A binder for the DUF3124 domain-containing protein of Desulfarculus baarsii has to solve the chemistry of exposed β-strands. Their backbone amides and carbonyls need hydrogen-bond partners in the right register, while the aromatic and aliphatic side chains between them need a complementary surface. All structures and binding outcomes here are computational estimates, and none has been measured.

Target sequence: MMNFWGSIMRHCTRALLAALLTLTVWLPAQAQPQTSSGQLVYVPAYSHIYHGDKPNEFLLTITISVRNADPWRPLELTMLEYRGSDGRVLKSFLDKPLSIAPLAATRFVVAESDAHGGSGACFLVRWRAGQPINQPVIQAVMIGARANQGISFICEGQPLVEAK

Starting 72-residue minibinder: EQFFFKLKNGFAIARREGNSYILTAYRYDKDKKKFVLLQKSRIYFHNFDGKLSRFEIDEDNNDFFIHFFFSQ

Predicted complex (target, then binder):
């Protein structure tokens, strides 16, 4: 027969286990790798930003990077457009679809001296795959340097919801 | 230490962290009936004299004007 203390310990153990189970249910889900067979991706970009009262343009080199984060399957880039602040296409980097092998990457550069994009520029990137794969990592890296001063930042790609 | 900017179709928040600012911008998506993330960036400033005294974001014709000032 269970003694008084043994009964208390068993109830406390059950309560602790139930609390642990409810805690695990309430823990925020860790970011899961999402899969997709294709996306249209918007990436903010900046050919320059502004400083001082005149103001002065601080010119930036832009690197648009597309990384295939899937270890097993290739993806196809079908469109990579650089667009100015007015939304017009300034450059299309692809003449034809570009295949990116598993864990491989590609990049394109907009020169520091090229201010045509403005501070409201973007890249519009379309990719597809023959089946759902881990989504690529698509980023714009801005780096500017003049004299001994520097500015750096990254803009992450934002997948768009396409109208049907 | 945190700045809020109303934009035409959204808002932005700039939060100071040491020698950097974290810029978070949202746009309202009518189809989803919620604000969606447009940009989240940590902007580093290297070897500027003084303190970042003003950071402004303005929107004109869908153009984002990031404008910064250093002062003593």

The binder meets this site with a pair of strands. Its fourth strand pairs with target Gly150 and Ser152, and its sixth with target Tyr50 and Gly52. In the loop after the fourth strand, binder Phe48 rests against target Phe58, Gln149 and Ile151. Every substitution below is in the binder, and each variant is compared with the template, meaning the best design up to that point.

Provided I66L is present, the binder's predicted hold on the target loosens sharply. Like the isoleucine, Leu66 on the sixth strand touches target Tyr46 and Ile49 and pairs its backbone with Tyr50. The losses lie elsewhere: binder Ser41 leaves target Phe153, and binder Phe68 loses its backbone hydrogen bond to target Gly52. Moving the side-chain branch may shift the strands in this template, but the local contacts don't explain the drop.

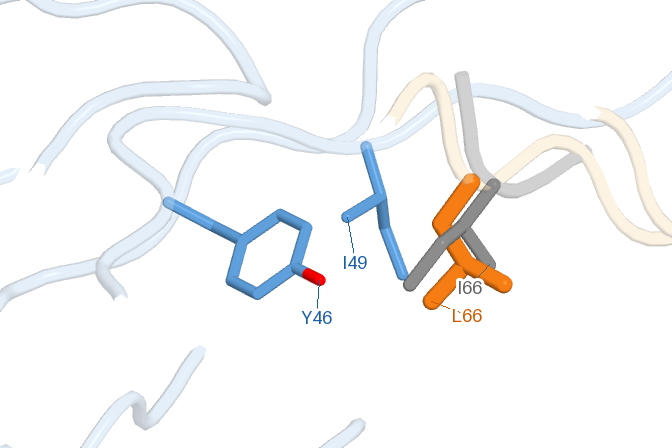
I66L beside target Tyr46 and Ile49, with the old side chain in gray, the new one in orange and target residues in blue. Dashes in these pictures mark polar contacts in a single prediction; the text counts only contacts that most of the models share.

What F65V and F68L together do to predicted binding is weaken it greatly. Val65 still reaches target Tyr50. Binder Phe68, however, lies against target Ile49, Tyr50, His51 and Ile151 and pairs with Tyr50 and Gly52, whereas Leu68 only grazes them. The ring probably fills a space that leucine cannot, helping to seat the backbone, though the paired change leaves that unproven.

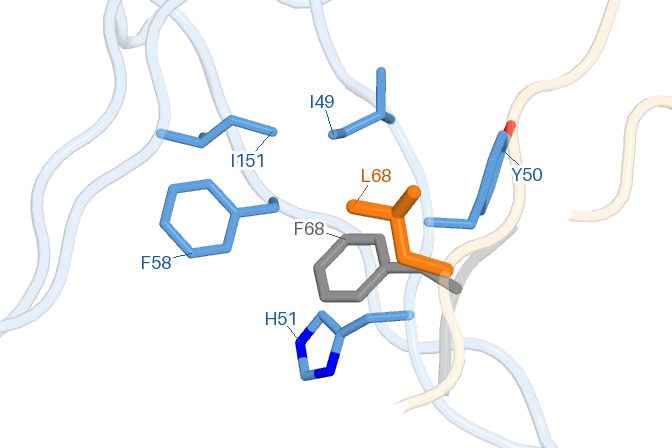
F68L among target Ile49, Tyr50, His51, Phe58 and Ile151.

The computed effect of L23Y with L38H is strongly detrimental. Binder Leu23, on the third strand, brushes target Tyr46, and the tyrosine replacing it finds no lasting partner. On the fourth strand, the more polar His38 largely gives up leucine's contact with target Tyr42. New backbone bonds form to target Ile154 and Glu156, but binder Gln39 and Ser41 lose side-chain packing. Either substitution could be responsible.

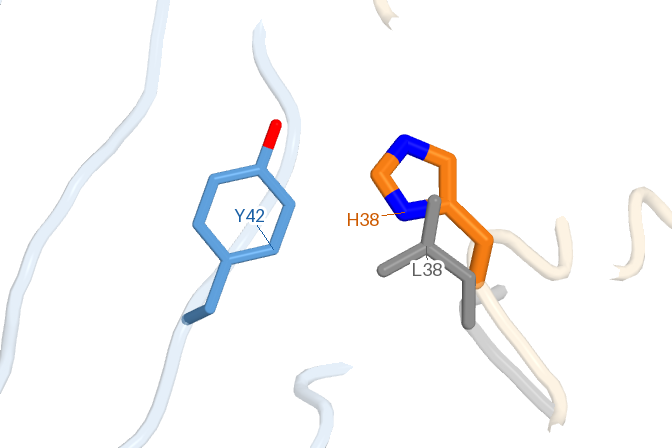
L38H near target Tyr42, with the old binder laid onto the new pose.

With Q39F and Y44I, the predicted affinity falls steeply, and the variant cannot be placed reliably on the target. In the template, binder Gln39 touches target Pro44, Tyr46 and Cys155 and hydrogen-bonds to Tyr46, a bond that a phenylalanine side chain cannot make. Binder Tyr44 pairs with target Ser152 through its backbone, which isoleucine could in principle also do. That makes Gln39 the likelier loss, but only by inference.

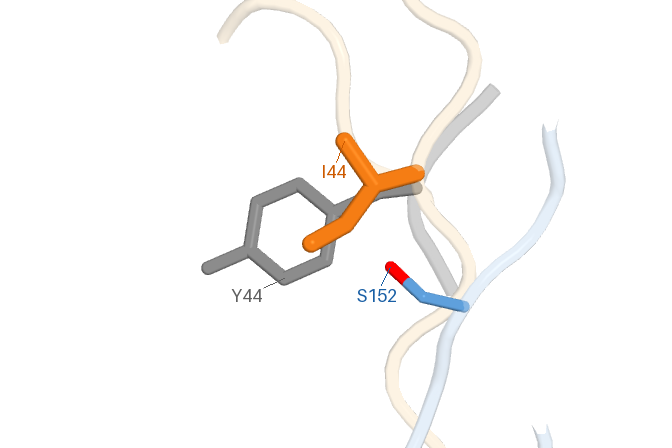
Y44I next to target Ser152, with the variant laid onto the earlier design's pose.

Provided A14L and N62G are both present, the modelled hold tightens. Position 14, on the second strand, makes no persistent target contact as either residue. In the loop before the sixth strand, Asn62 skims target Ser85 and Gly120, and Gly62 skims only Gly120. The fourth strand resettles, gaining a backbone bond from binder Lys40 to target Glu156 and contact between binder Leu37 and target Gln158. Some interactions go, including the salt bridge from binder Arg54 to target Asp53. The benefit is probably indirect, perhaps from a fuller binder core or an easier turn. Both substitutions enter the template.

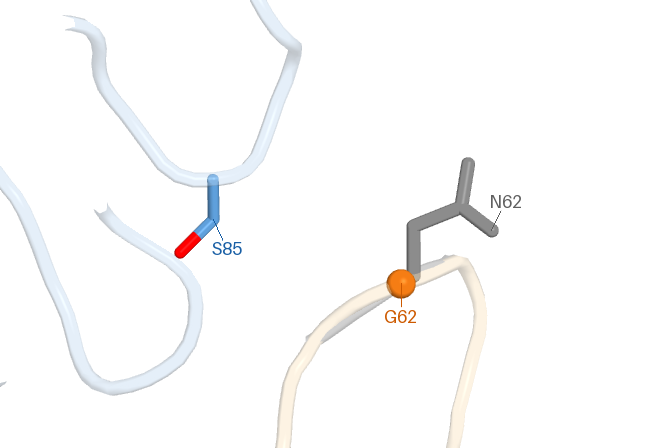
N62G near target Ser85.

What S41F does to predicted binding is weaken it severely, leaving no trustworthy model of the complex. Binder Ser41 sits on the fourth strand against target Phe153 and Cys155. Such hydrophobic neighbors might seem to invite a ring, but serine already reaches them, so phenylalanine probably lacks room and forces the strands apart.

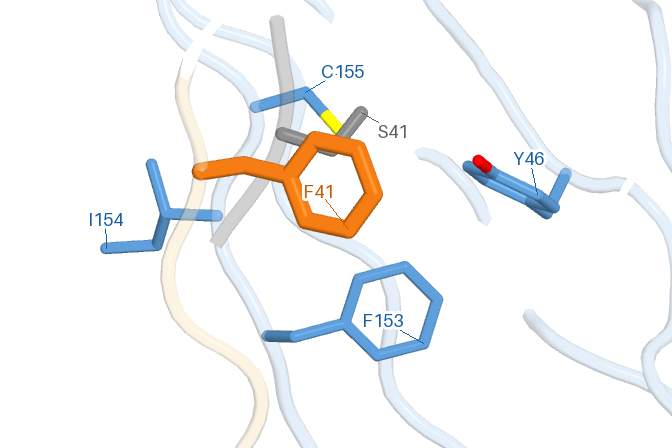
S41F beside target Tyr46, Phe153, Ile154 and Cys155.

The modelled effect of F48V with F65Y is heavily detrimental, and the binder's position again becomes uncertain. In the template, binder Phe48 spans target His51, Phe58, Gln149 and Ile151, a patch that valine is probably too short to cover. F65Y just adds a hydroxyl to the ring beside target Tyr50. Losing Phe48 is the more plausible cause, although the two are not separated.

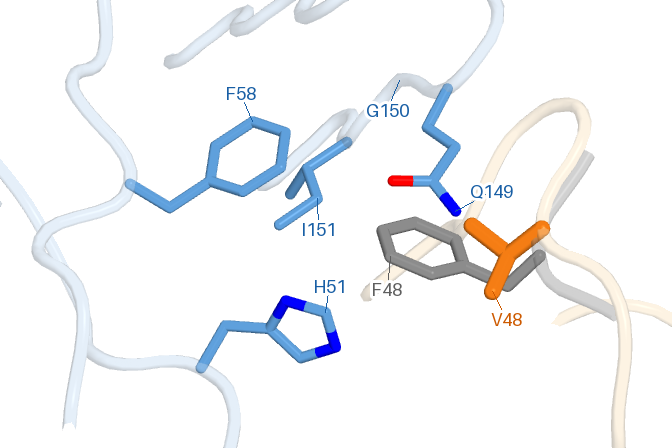
F48V among target His51, Phe58, Gln149, Gly150 and Ile151, with the variant laid onto the earlier design's pose.

With F65D, the predicted affinity rises. Asp65 keeps the contact with target Tyr50 and adds a hydrogen bond to target Ser119, while binder Phe45 eases away from target Ile151. An aromatic ring is evidently unnecessary at this point on the sixth strand, and the spot may simply suit a polar side chain better. Asp65 joins Leu14 and Gly62 in the template.

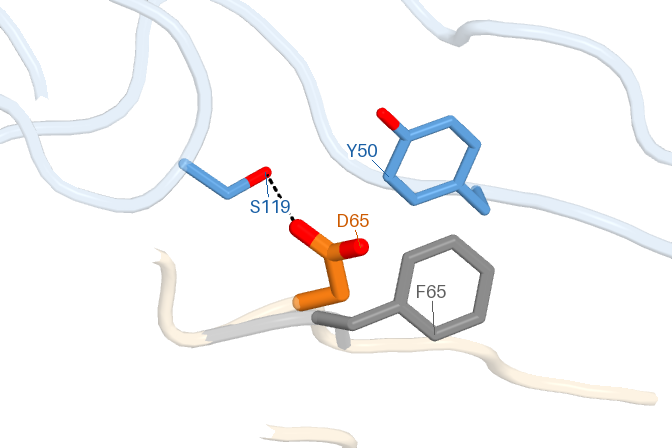
F65D with target Tyr50 and Ser119.

Provided F45L is present, the computed hold loosens markedly. Phe45, on the fourth strand, only brushes target Gly150 and Ile151, and Leu45 actually makes firmer contact with Ile151. Yet binder His46 loses both its contact with Ile151 and its hydrogen bond to target Ser152, and binder Ile66 leaves target Ile49. The ring may brace the binder's own structure, a job that its slight contact with the target would not reveal.

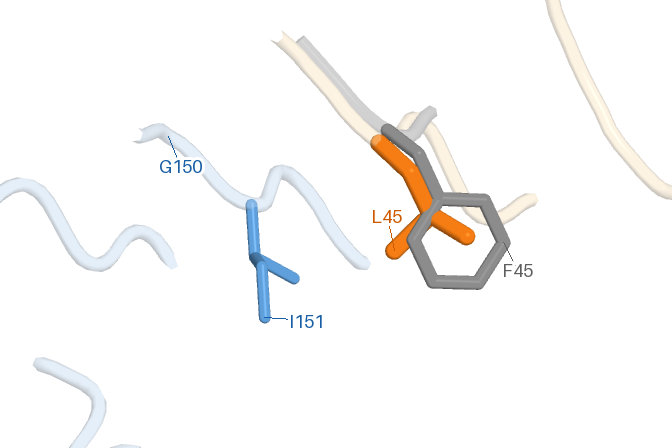
F45L beside target Gly150 and Ile151.

What R42Q and F45L do to expected binding is weaken it greatly. Binder Arg42 pairs its backbone with target Ile154, while Gln42 stays only loosely near that strand. Leu45 again settles against target Ile151 as binder His46 withdraws from it. Since F45L alone causes a large drop, this says little about glutamine except that it offers no rescue.

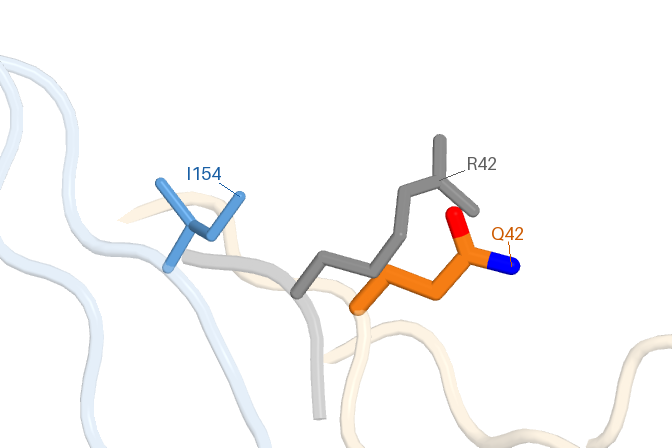
R42Q next to target Ile154.

The predicted effect of N47G is about neutral, so the template is unchanged. Binder Asn47, in the loop, hydrogen-bonds to the backbone of target Asn148, and glycine gives up that bond, which appears dispensable. Binder His46 also loses its side-chain interactions with target Ile151 and Ser152 as binder Phe45 moves onto Ile151. Those His46 losses alone are therefore unlikely to explain the cost of F45L.

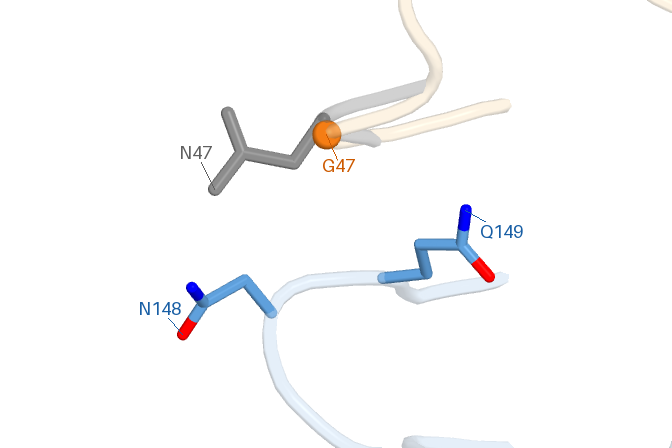
N47G near target Asn148 and Gln149.

With A25M, the modelled affinity stays roughly where it is. Alanine on the third strand has no regular target partner, and the longer methionine just reaches target Tyr46. Binder Asp63 gains hydrogen bonds to target Ser119 and Gly120, while binder His67 loses its interactions with target His51 and Gly52. These shifts may cancel, and the template keeps alanine.

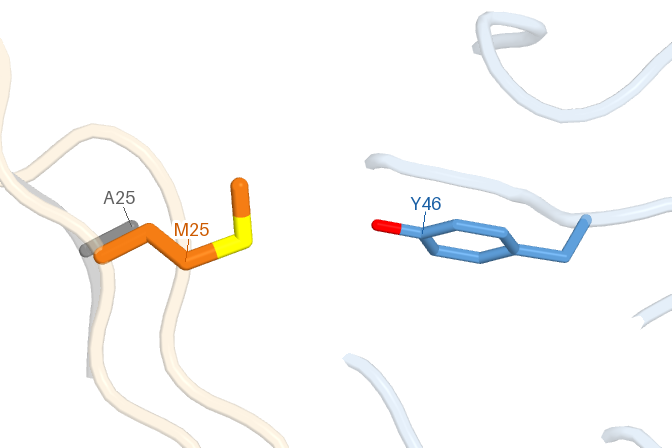
A25M near target Tyr46.

Provided D63E is present, the predicted hold is much the same. Glu63, at the start of the sixth strand, preserves aspartate's hydrogen bond to target Ser85 and adds one to the backbone of target Ser119. This polar edge seems to accept a carboxylate at either length, and Asp63 stays.

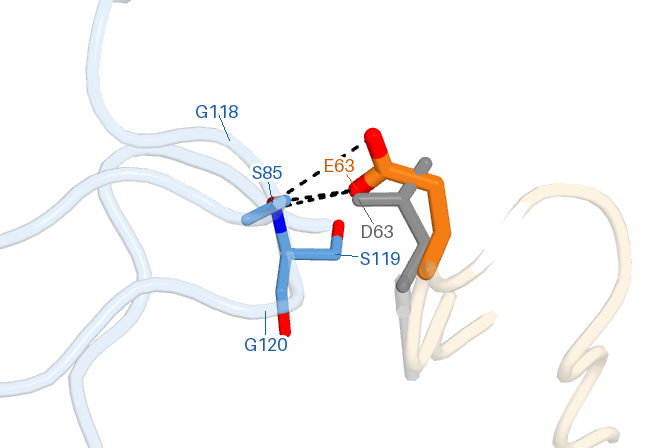
D63E with target Ser85, Gly118, Ser119 and Gly120.

What L38M and F45L do to computed binding is weaken it substantially. Met38, like leucine in this template, only skims target Tyr42, Pro44 and Gln158. Leu45 once more takes up target Ile151 at the expense of binder His46, and binder Phe68 loses packing with target Tyr50 and His51. F45L is sufficient to account for a drop this large.

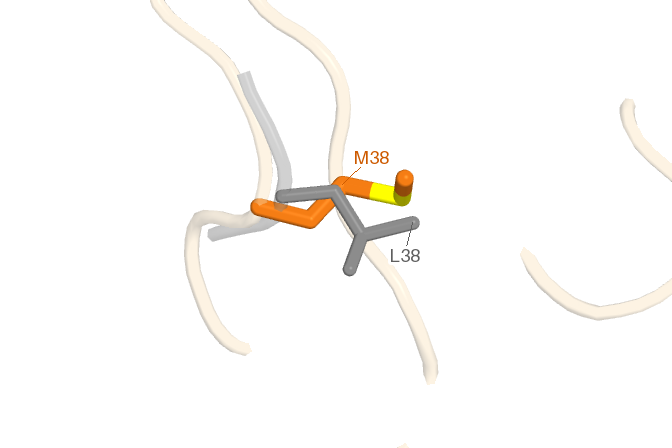
L38M, with no target residue close enough to be drawn.

The expected effect of D65K is close to neutral, and the template keeps aspartate. Lys65 retains contact with target Tyr50 but drops the hydrogen bond to target Ser119. Because both the lost bond and the reversed charge are tolerated, the earlier gain from F65D probably owes more to replacing phenylalanine with something polar than to any specific pairing.

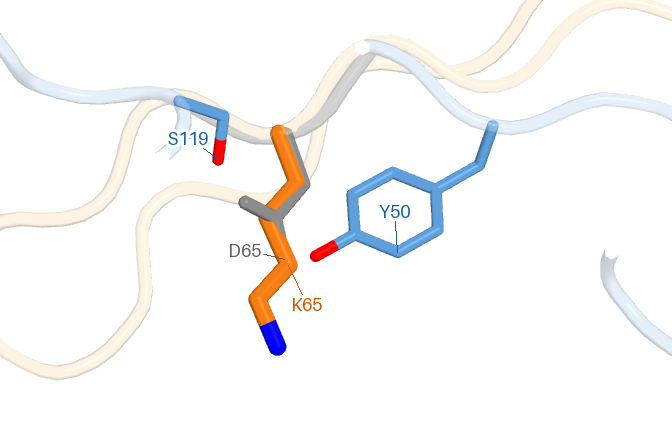
D65K with target Tyr50 and Ser119.

With L38F and I66L, the predicted affinity stays about level, and neither is adopted. Phe38 remains peripheral, grazing the same target residues as leucine. Leu66 matches isoleucine's contacts with target Tyr46, Ile49 and Phe153 and its pairing with Tyr50. The contrast with the earlier large loss from I66L could come from the changed template or from Phe38. Either way, leucine's cost here depends on context.

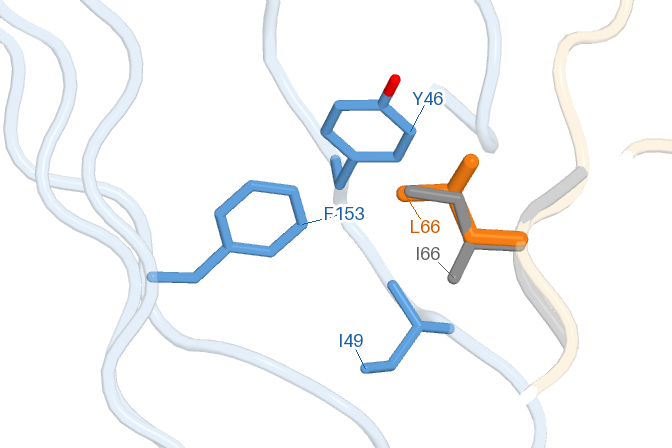
I66L beside target Tyr46, Ile49 and Phe153.

The best design overall carries A14L, N62G and F65D. It is predicted to bind far better than the starting design, with a confidently modelled interface.

Final sequence: EQFFFKLKNGFAILRREGNSYILTAYRYDKDKKKFVLLQKSRIYFHNFDGKLSRFEIDEDNGDFDIHFFFSQ

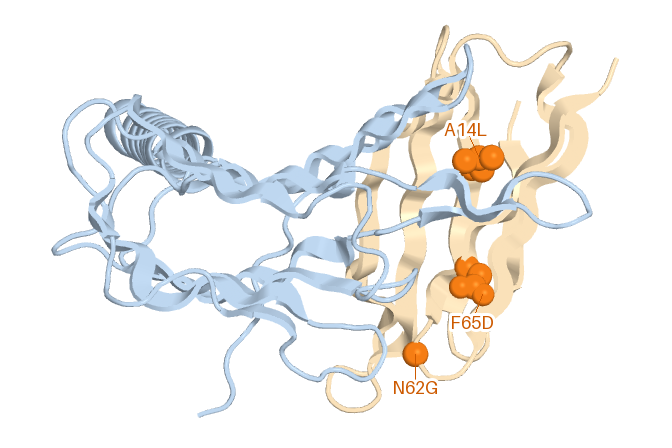
The whole final complex, with the target in pale blue, the binder in pale orange and side chains that differ from the start as orange spheres.

For this target, the predictions favor a binder that pairs its fourth strand along target Gly150 to Glu156 and its sixth with target Tyr50 and Gly52. They favor a small side chain at binder position 41 and phenylalanine at 45, each supported by a single substitution. Paired changes also suggest keeping Phe48 and Phe68 around target His51 and Ile151, and Gln39 for its hydrogen bond to target Tyr46. Position 66 covers target Tyr46, Ile49 and Phe153 with an aliphatic side chain, isoleucine being the safer choice.

At the edge, the models prefer a polar residue of either charge at binder position 65, accept either acid at 63, and favor Leu14 and Gly62 as a pair. Positions 25 and 47 look more forgiving. The changes to avoid are adding bulk at 41, shrinking the rings at 45, 48 or 68, and probably removing the polar side chain at 39.